Engineer: The target, a DUF1798 family protein from Bacillaceae, offers a largely helical site where charged side chains lie among hydrophobic ones. How can a minibinder cover the greasy parts without stranding the charges?

Target: MYEQLRRLTNELLKYNDEILQIAEKAVNSHEQPDFFQQVKPFADAVSQTVEKWRQEALAWIRTERPQHVHSQQIEATSENIEKIVVEAFYPAVKLRRLKQFHQSIDYTLTLVSERLEMRSNQ

Starting binder: MKVKFILPIVNQIDDDDDDDLVTFKIIVYFVDKDGDFEFLPFYLQVRKGDREEAKKFLKEIAETLRKLGISEEDVEEFVKEAEEVISKN

Co-folded model of the target and the binder:
Amino acid sequence: MYEQLRRLTNELLKYNDEILQIAEKAVNSHEQPDFFQQVKPFADAVSQTVEKWRQEALAWIRTERPQHVHSQQIEATSENIEKIVVEAFYPAVKLRRLKQFHQSIDYTLTLVSERLEMRSNQ
Amino acid sequence: MKVKFILPIVNQIDDDDDDDLVTFKIIVYFVDKDGDFEFLPFYLQVRKGDREEAKKFLKEIAETLRKLGISEEDVEEFVKEAEEVISKN
């Protein structure tokens, strides 16, 4: 039960790490990325995963009411991923600010993953 | 304002309440005059196959982009890309 949400959460954890790696590479680069061959395909894939995740996570919260996971965290995490997925490719990326988004995203995704692994005893 | 890139990322979102409706999430990315990265999400809900309502909404987004100082060439490319994605769904 909720196996798709678990898979999507793990995929986003992986994408969030990839986004940070892209940003770290971009700060050392003098070249603009190729939007159509590099940025858009990655951003499209991440955005599709995020949207499915958002829908599944919100449905999960409505049904199971997991402890300390709220819909506002899901919405904010979804928006933050979509903002940084494109920004990360550009040499002007403000790495410290992007790392703050990365940490916030990682926190919520990990919280969702942990709550999915917990079994309700109550 | 200088725009480095403005292209839509359009996702179709399933509508739980009505099978006749489709919602598109359209995200426009740009860099403002201060060099700060910005994004603007737009949500469009239309009846499936209603191309005229979708086109009307895209015109409203295009006008918003023009008011932000985005070039007509970039706005026209945005509209073209968004229309192509919407028409495939």

Analyst: Every structure and binding effect here is computed by a predictive model, not measured. The starting binder, our running best at the outset, has no reliable pose, so its contacts are unknown.

Engineer: Do Y29G, in the binder's second strand, and E81D, in its second helix, push affinity up or down?

Analyst: Down, by prediction, and the pose stays uncertain. Glycine suits strands poorly, but no contacts explain the result.

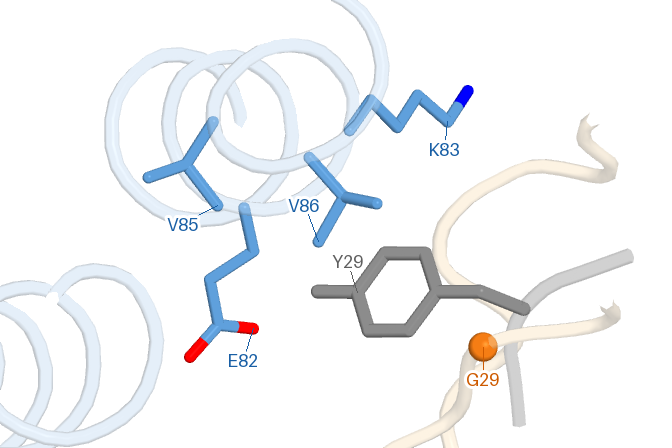
Y29G near target Glu82 and Val86, with old side chains gray, new ones orange and target residues blue. Dashes in these pictures mark polar contacts in a single prediction; the description keeps to bonds found in a majority of the models.

Engineer: Does the variant with L7I and K25R, in the first and second strands, lose or gain affinity?

Analyst: It loses predicted affinity. Both replacements are conservative, and without a dependable pose the cause is unclear.

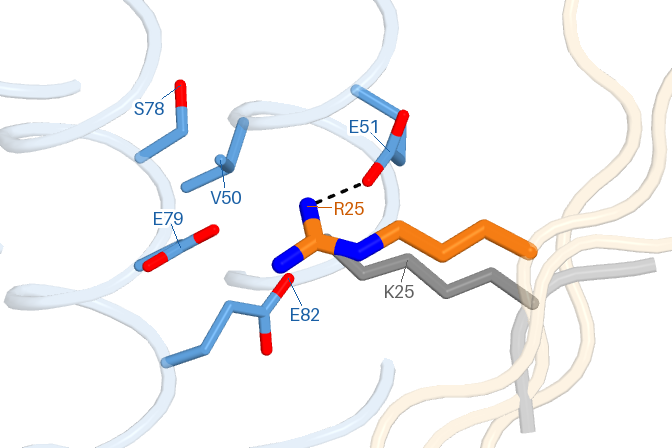
K25R near target Glu51, Glu79 and Glu82.

Engineer: Estimate whether K25Y with F37H, in the third strand, improves, impairs or maintains binding.

Analyst: Likely impairs, again with no settled pose to interpret. The starting sequence remains the running best.

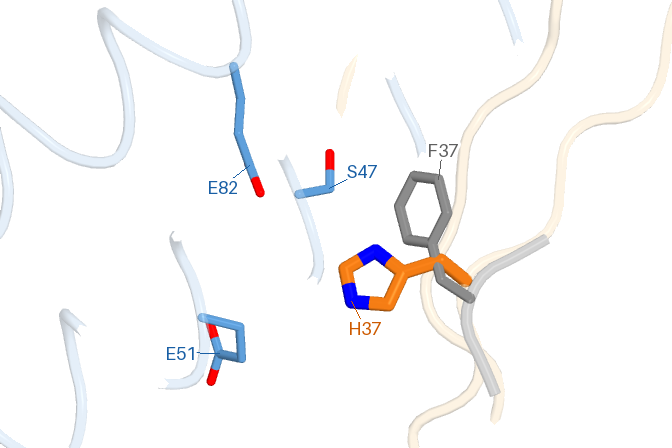
F37H with target Ser47, Glu51 and Glu82.

Engineer: Tag the variant with K4R in the first strand and F39M and Y43R in the third: better, worse or tie.

Analyst: Better in the model, and it becomes the running best. A pose emerges: binder Met39 rests against target Glu82 and Lys83, and Arg4 grazes target Tyr90. Binder Arg43 forms a salt bridge with target Glu51, though near the like-charged Arg54. Flexible methionine may suit the carbon stems of charged side chains, but the credit cannot be divided.

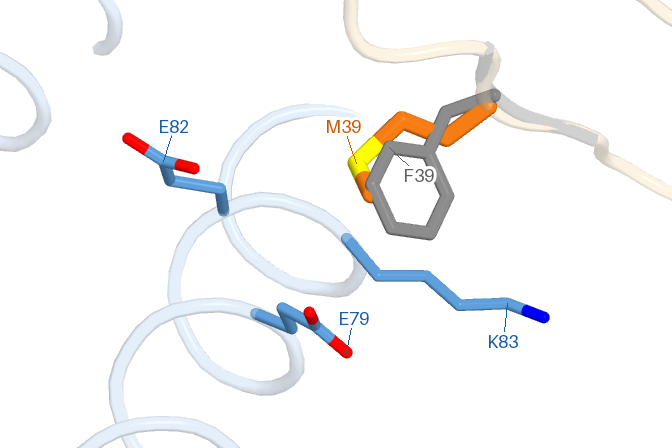
F39M near target Glu79, Glu82 and Lys83.

Engineer: Binder Val10 packs against target Ser47, and binder Asp15, in a loop, brushes target Gln55. Which way do V10F and D15L move affinity?

Analyst: Neither direction, the prediction suggests, so the running best stays. The pose shifts, neither new residue holds a contact, and binder Ile6 leaves target Phe35. The added hydrophobic bulk apparently finds nothing to cover.

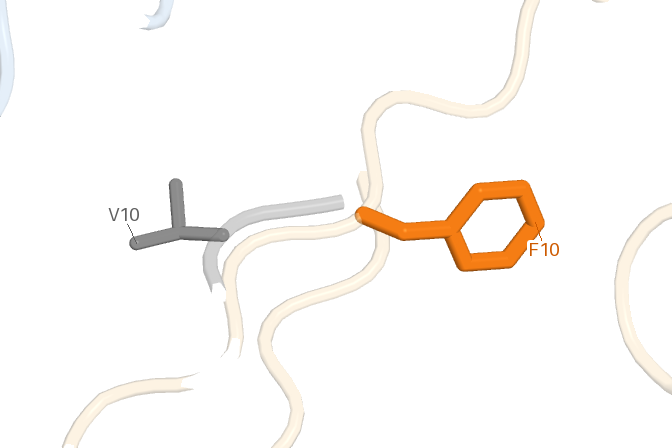
V10F, with no target residue near enough to draw.

Engineer: Binder Arg4 grazes target Tyr90 and Ile6 lies on target Phe35. Binder Tyr29 hydrogen-bonds to the target's Glu82 backbone and packs against its Val86. Is affinity lost or gained with R4Y, I6F and Y29I?

Analyst: Predicted affinity drops steeply, and the pose becomes unreliable. Isoleucine cannot make tyrosine's hydrogen bond, though the other replacements may also contribute.

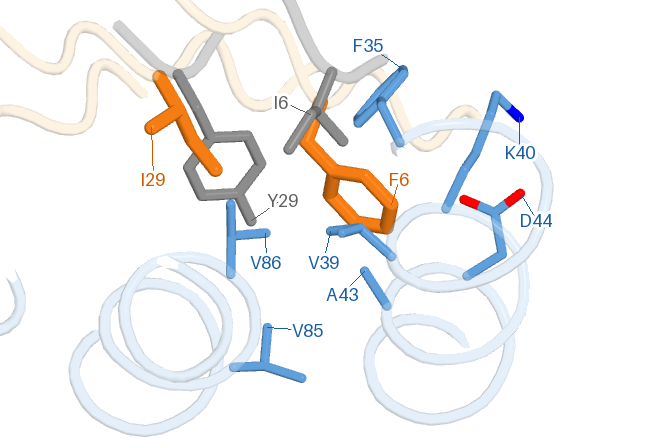
Y29I and I6F near target Phe35, Lys40 and Val86.

Engineer: Binder Pro8, in the first strand, sits against target Asp44. Estimate the effect of P8G.

Analyst: It likely improves binding, and we carry it forward. Gly8 only skims target Lys40, so contacts explain little. Removing proline restores a backbone NH and frees the strand, which may help it settle.

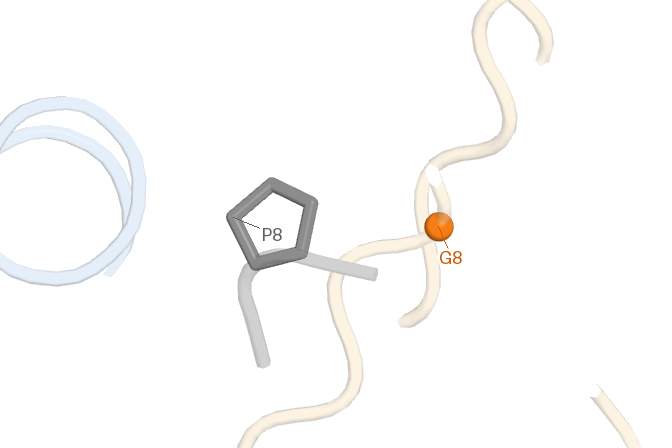
P8G, with no target residue within drawing range.

Engineer: Binder Ile9 packs against target Ala43, and binder Arg43 lies near target Arg54. Better, worse or tie for I9F with R43L?

Analyst: Far worse by prediction, with no trustworthy pose. Phenylalanine may be too large against that alanine, and removing the like charge evidently does not rescue the variant.

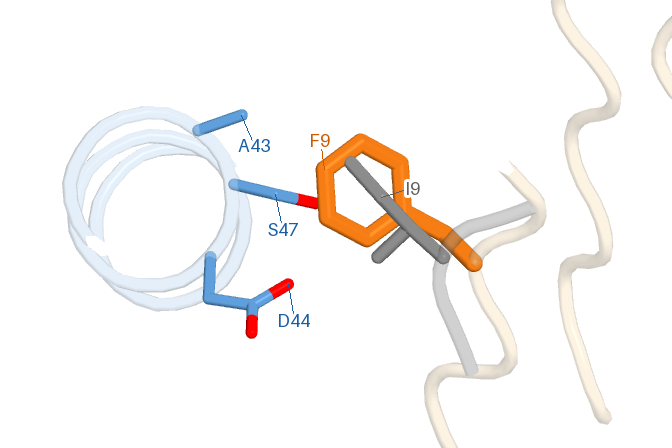
I9F near target Ala43, Asp44 and Ser47.

Engineer: Binder Phe37 covers target Lys83, Val86 and Glu87. Does F37K send affinity up or down?

Analyst: Sharply down in the model, and the pose is lost. Although lysine could pair with Glu87, this patch seems to need a broad nonpolar face.

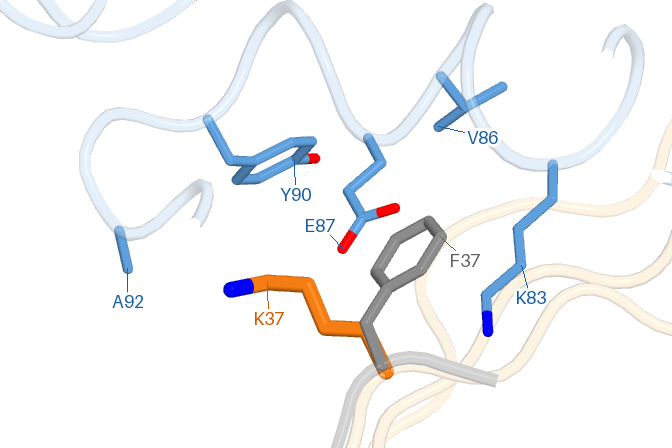
F37K with target Lys83, Val86, Glu87 and Tyr90.

Engineer: Binder Tyr29 bonds to the target's Glu82 backbone and touches its Val86, while binder Met39 meets target Glu79, Glu82 and Lys83. Do Y29F and M39K lose or gain affinity?

Analyst: They lose much of the predicted affinity, and no firm pose remains. Phenylalanine lacks the bonding hydroxyl, and lysine brings positive charge beside target Lys83. Either could be responsible.

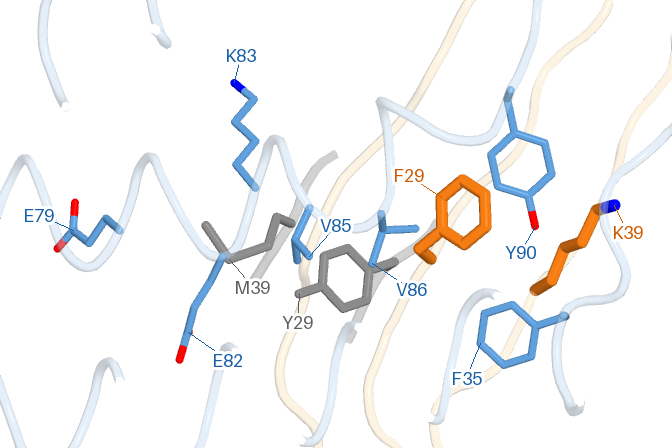
Y29F and M39K near target Glu79, Glu82, Lys83 and Val86.

Engineer: Binder Ile6 contacts target Phe35, while binder Val31, in the second strand, has no steady partner. Estimate what I6L with V31I does.

Analyst: It likely improves binding, giving a new running best. Leu6 keeps Phe35, and Ile31 reaches target Tyr90, plausibly through its extra carbon. The binder's Gly8 backbone also hydrogen-bonds to target Lys40, and binder Arg43 packs against target Glu51.

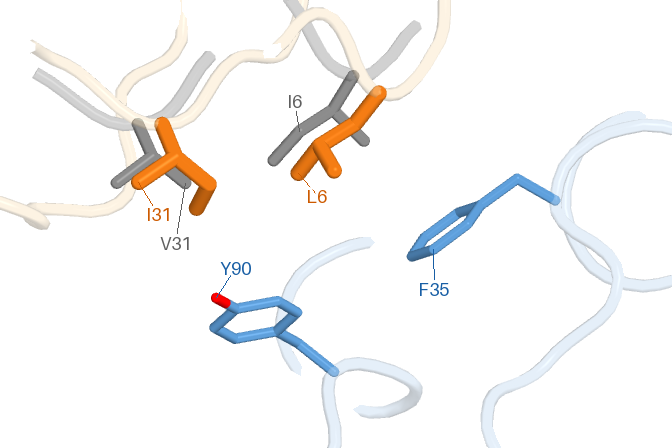
I6L and V31I near target Phe35 and Tyr90.

Engineer: Binder Tyr29 still holds target Glu82 and Val86. Binder Arg43 pairs with target Glu51 and leans on target Arg54. Tag Y29M with R43A.

Analyst: Much worse, as modelled, without a credible pose. A hydrogen bond and a salt bridge are removed together, so their costs cannot be separated.

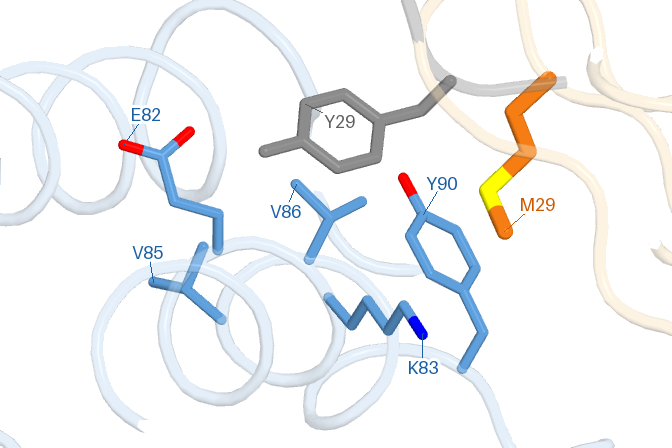
Y29M near target Glu82, Lys83 and Val86.

Engineer: Binder Glu81 forms a salt bridge with target Lys40. Up or down for E81R?

Analyst: Far down, by prediction. Arg81 finds no lasting contact, probably because the charge reversal turns attraction into repulsion. Binder Leu7, Gly8 and Asn11 also lose contacts with target Val86, Lys40 and Gln48, respectively.

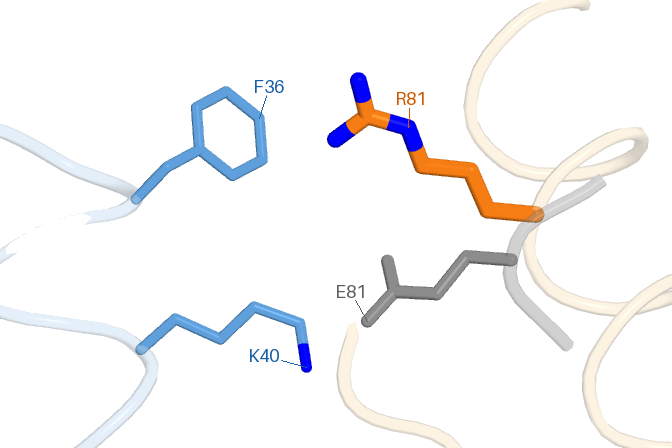
E81R near target Phe36 and Lys40.

Engineer: Binder Ile9 rests on target Ala43, and binder Asn11 hydrogen-bonds to target Ser47 and Gln48. Loss or gain for I9V with N11V?

Analyst: A large predicted loss, leaving the pose uncertain. Valine shortens the reach at position 9 and cannot make side-chain hydrogen bonds at 11. Both may matter.

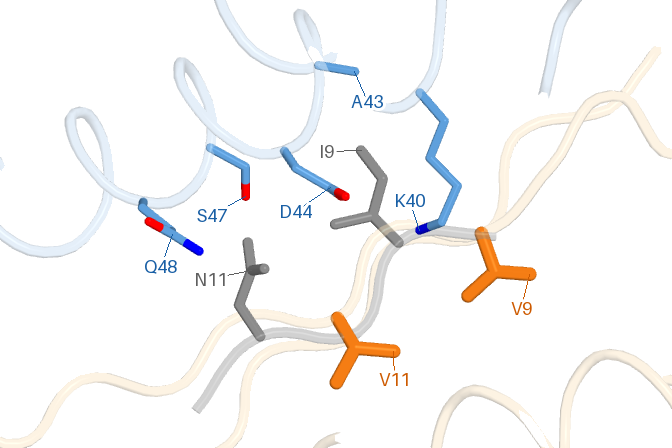
I9V and N11V with target Ala43, Ser47 and Gln48.

Engineer: Binder Val10 now has no steady contact, and binder Ile31 packs against target Tyr90. Estimate V10T with I31Q.

Analyst: It likely impairs binding severely. Neither new residue engages the target. Binder Asp36 gains a salt bridge to target Lys94, and binder Phe37 trades target Lys83 for Tyr90, but binder Leu7 and Ile13 lose packing. Polar glutamine may be a poor partner for the tyrosine ring.

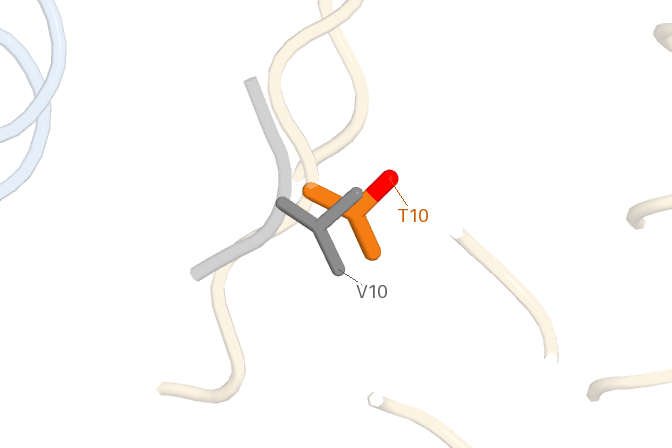
V10T, with no target residue close enough to show.

Engineer: Binder Asn11 bonds to target Ser47 and Gln48, Thr23 brushes target Glu51 and Gln55, and Ile31 meets target Tyr90. Tag N11H, T23H and I31Y together.

Analyst: Worse in the prediction. His11 keeps the Ser47 bond and packs against target Asp44 and Gln48, but His23 holds nothing and Tyr31 merely skims target Tyr90 and Ala92. The binder's Gly8 bond and some Ile13 and Arg43 packing disappear, so the larger rings may unseat it.

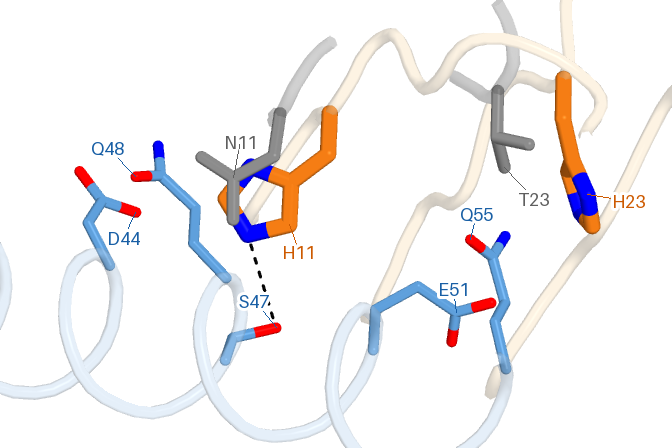
N11H and T23H near target Ser47, Gln48, Glu51 and Gln55.

Engineer: Binder Leu7 packs against target Lys40 and Val86, and binder Ile27, in the second strand, against target Glu82. Do L7G and I27L push affinity up or down?

Analyst: Strongly up, as computed, and this becomes the running best. Gly7 just grazes target Phe35, while Leu27 retains Glu82. The pose shifts: binder Leu6 reaches target Tyr90, the binder's Asp14 backbone bonds to target Gln55, and binder Lys25 nears target Arg54. Binder Gly8, Asn11 and Ile13 give up contacts. Shedding bulk may let the sheet reseat, though neither replacement is tested alone.

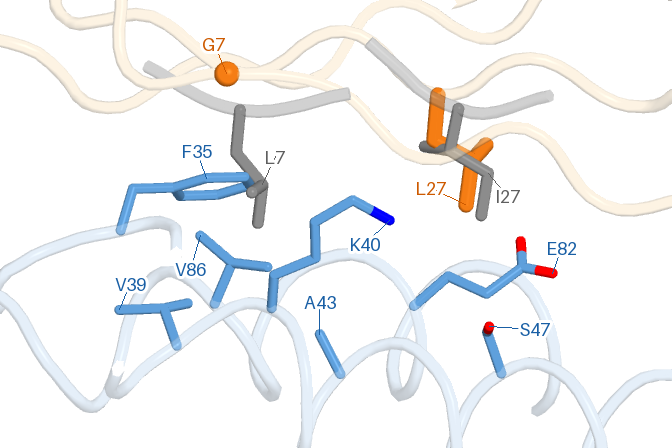
L7G and I27L near target Phe35, Lys40, Glu82 and Val86.

Engineer: With binder Leu6 on target Tyr90 and Leu27 on target Glu82, do L6F and L27A lose or gain affinity?

Analyst: They lose heavily in the model. Phe6 touches both target Phe35 and Tyr90, but Ala27 loses its contact and binder Asp14 loses its bond. Alanine may be too short, or phenylalanine too bulky.

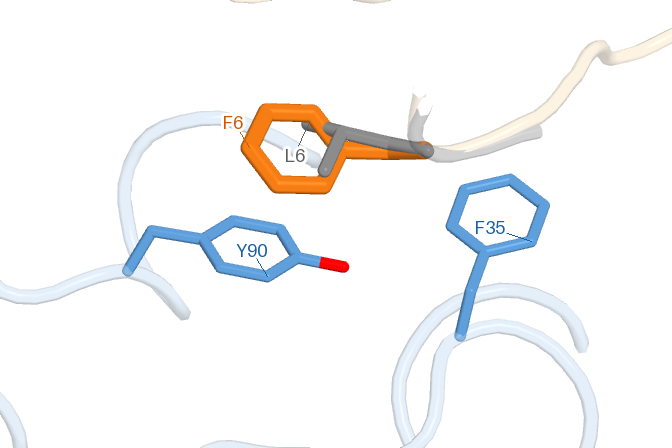
L6F near target Phe35 and Tyr90.

Engineer: Binder Phe37 still spans target Lys83, Val86 and Glu87. Estimate F37N.

Analyst: It likely impairs binding, so the running best stands. Asn37 keeps only Glu87, although binder Gly8 regains its bond to target Lys40. As with lysine, the lost nonpolar coverage probably matters.

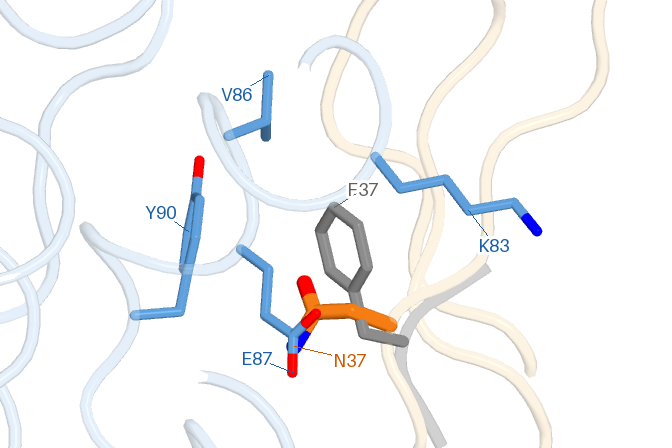
F37N near target Lys83, Val86, Glu87 and Tyr90.

Engineer: Which design is best overall, and what does this target want?

Analyst: The best carries K4R, I6L, L7G, P8G, I27L, V31I, F39M and Y43R. It has a confident modelled interface and far better predicted binding than the start.

Final binder: MKVRFLGGIVNQIDDDDDDDLVTFKILVYFIDKDGDFEMLPFRLQVRKGDREEAKKFLKEIAETLRKLGISEEDVEEFVKEAEEVISKN

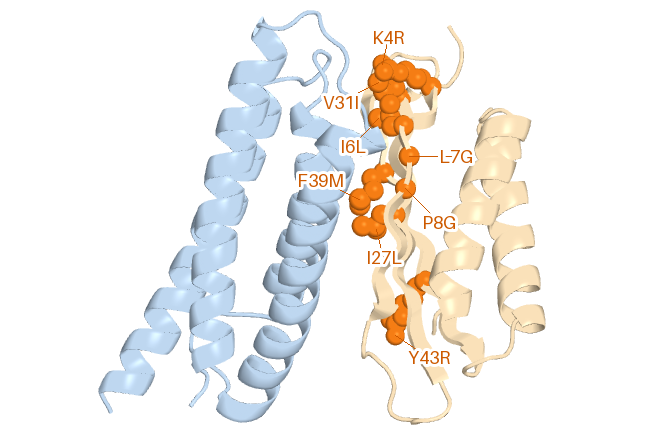
The final complex, with the target pale blue, the binder pale orange and changed side chains as orange spheres.

The predictions favor a sheet that covers the target's Glu82 to Glu87 stretch with binder Phe37, Tyr29, Met39 and Leu27. Phenylalanine at 37 has direct support from single replacements. Tyrosine at 29 offers both packing and a hydrogen bond to the target backbone, though it was only replaced alongside other residues. Medium aliphatic side chains suit binder positions 6, 9 and 13, against target Tyr90, Ala43 and Glu51, while glycines at 7 and 8 may leave room to settle.

Polar contacts complete the modelled interface: binder Lys25 with target Glu51 and Glu82, binder Asp36 with target Lys94, binder Arg4 with target Gln32, and the binder's Asp14 backbone with target Gln55. The predictions argue against proline at binder position 8, polar replacements at 37 and positive charge at 81, and more tentatively against phenylalanine at 6 or 9 and alanine at 27.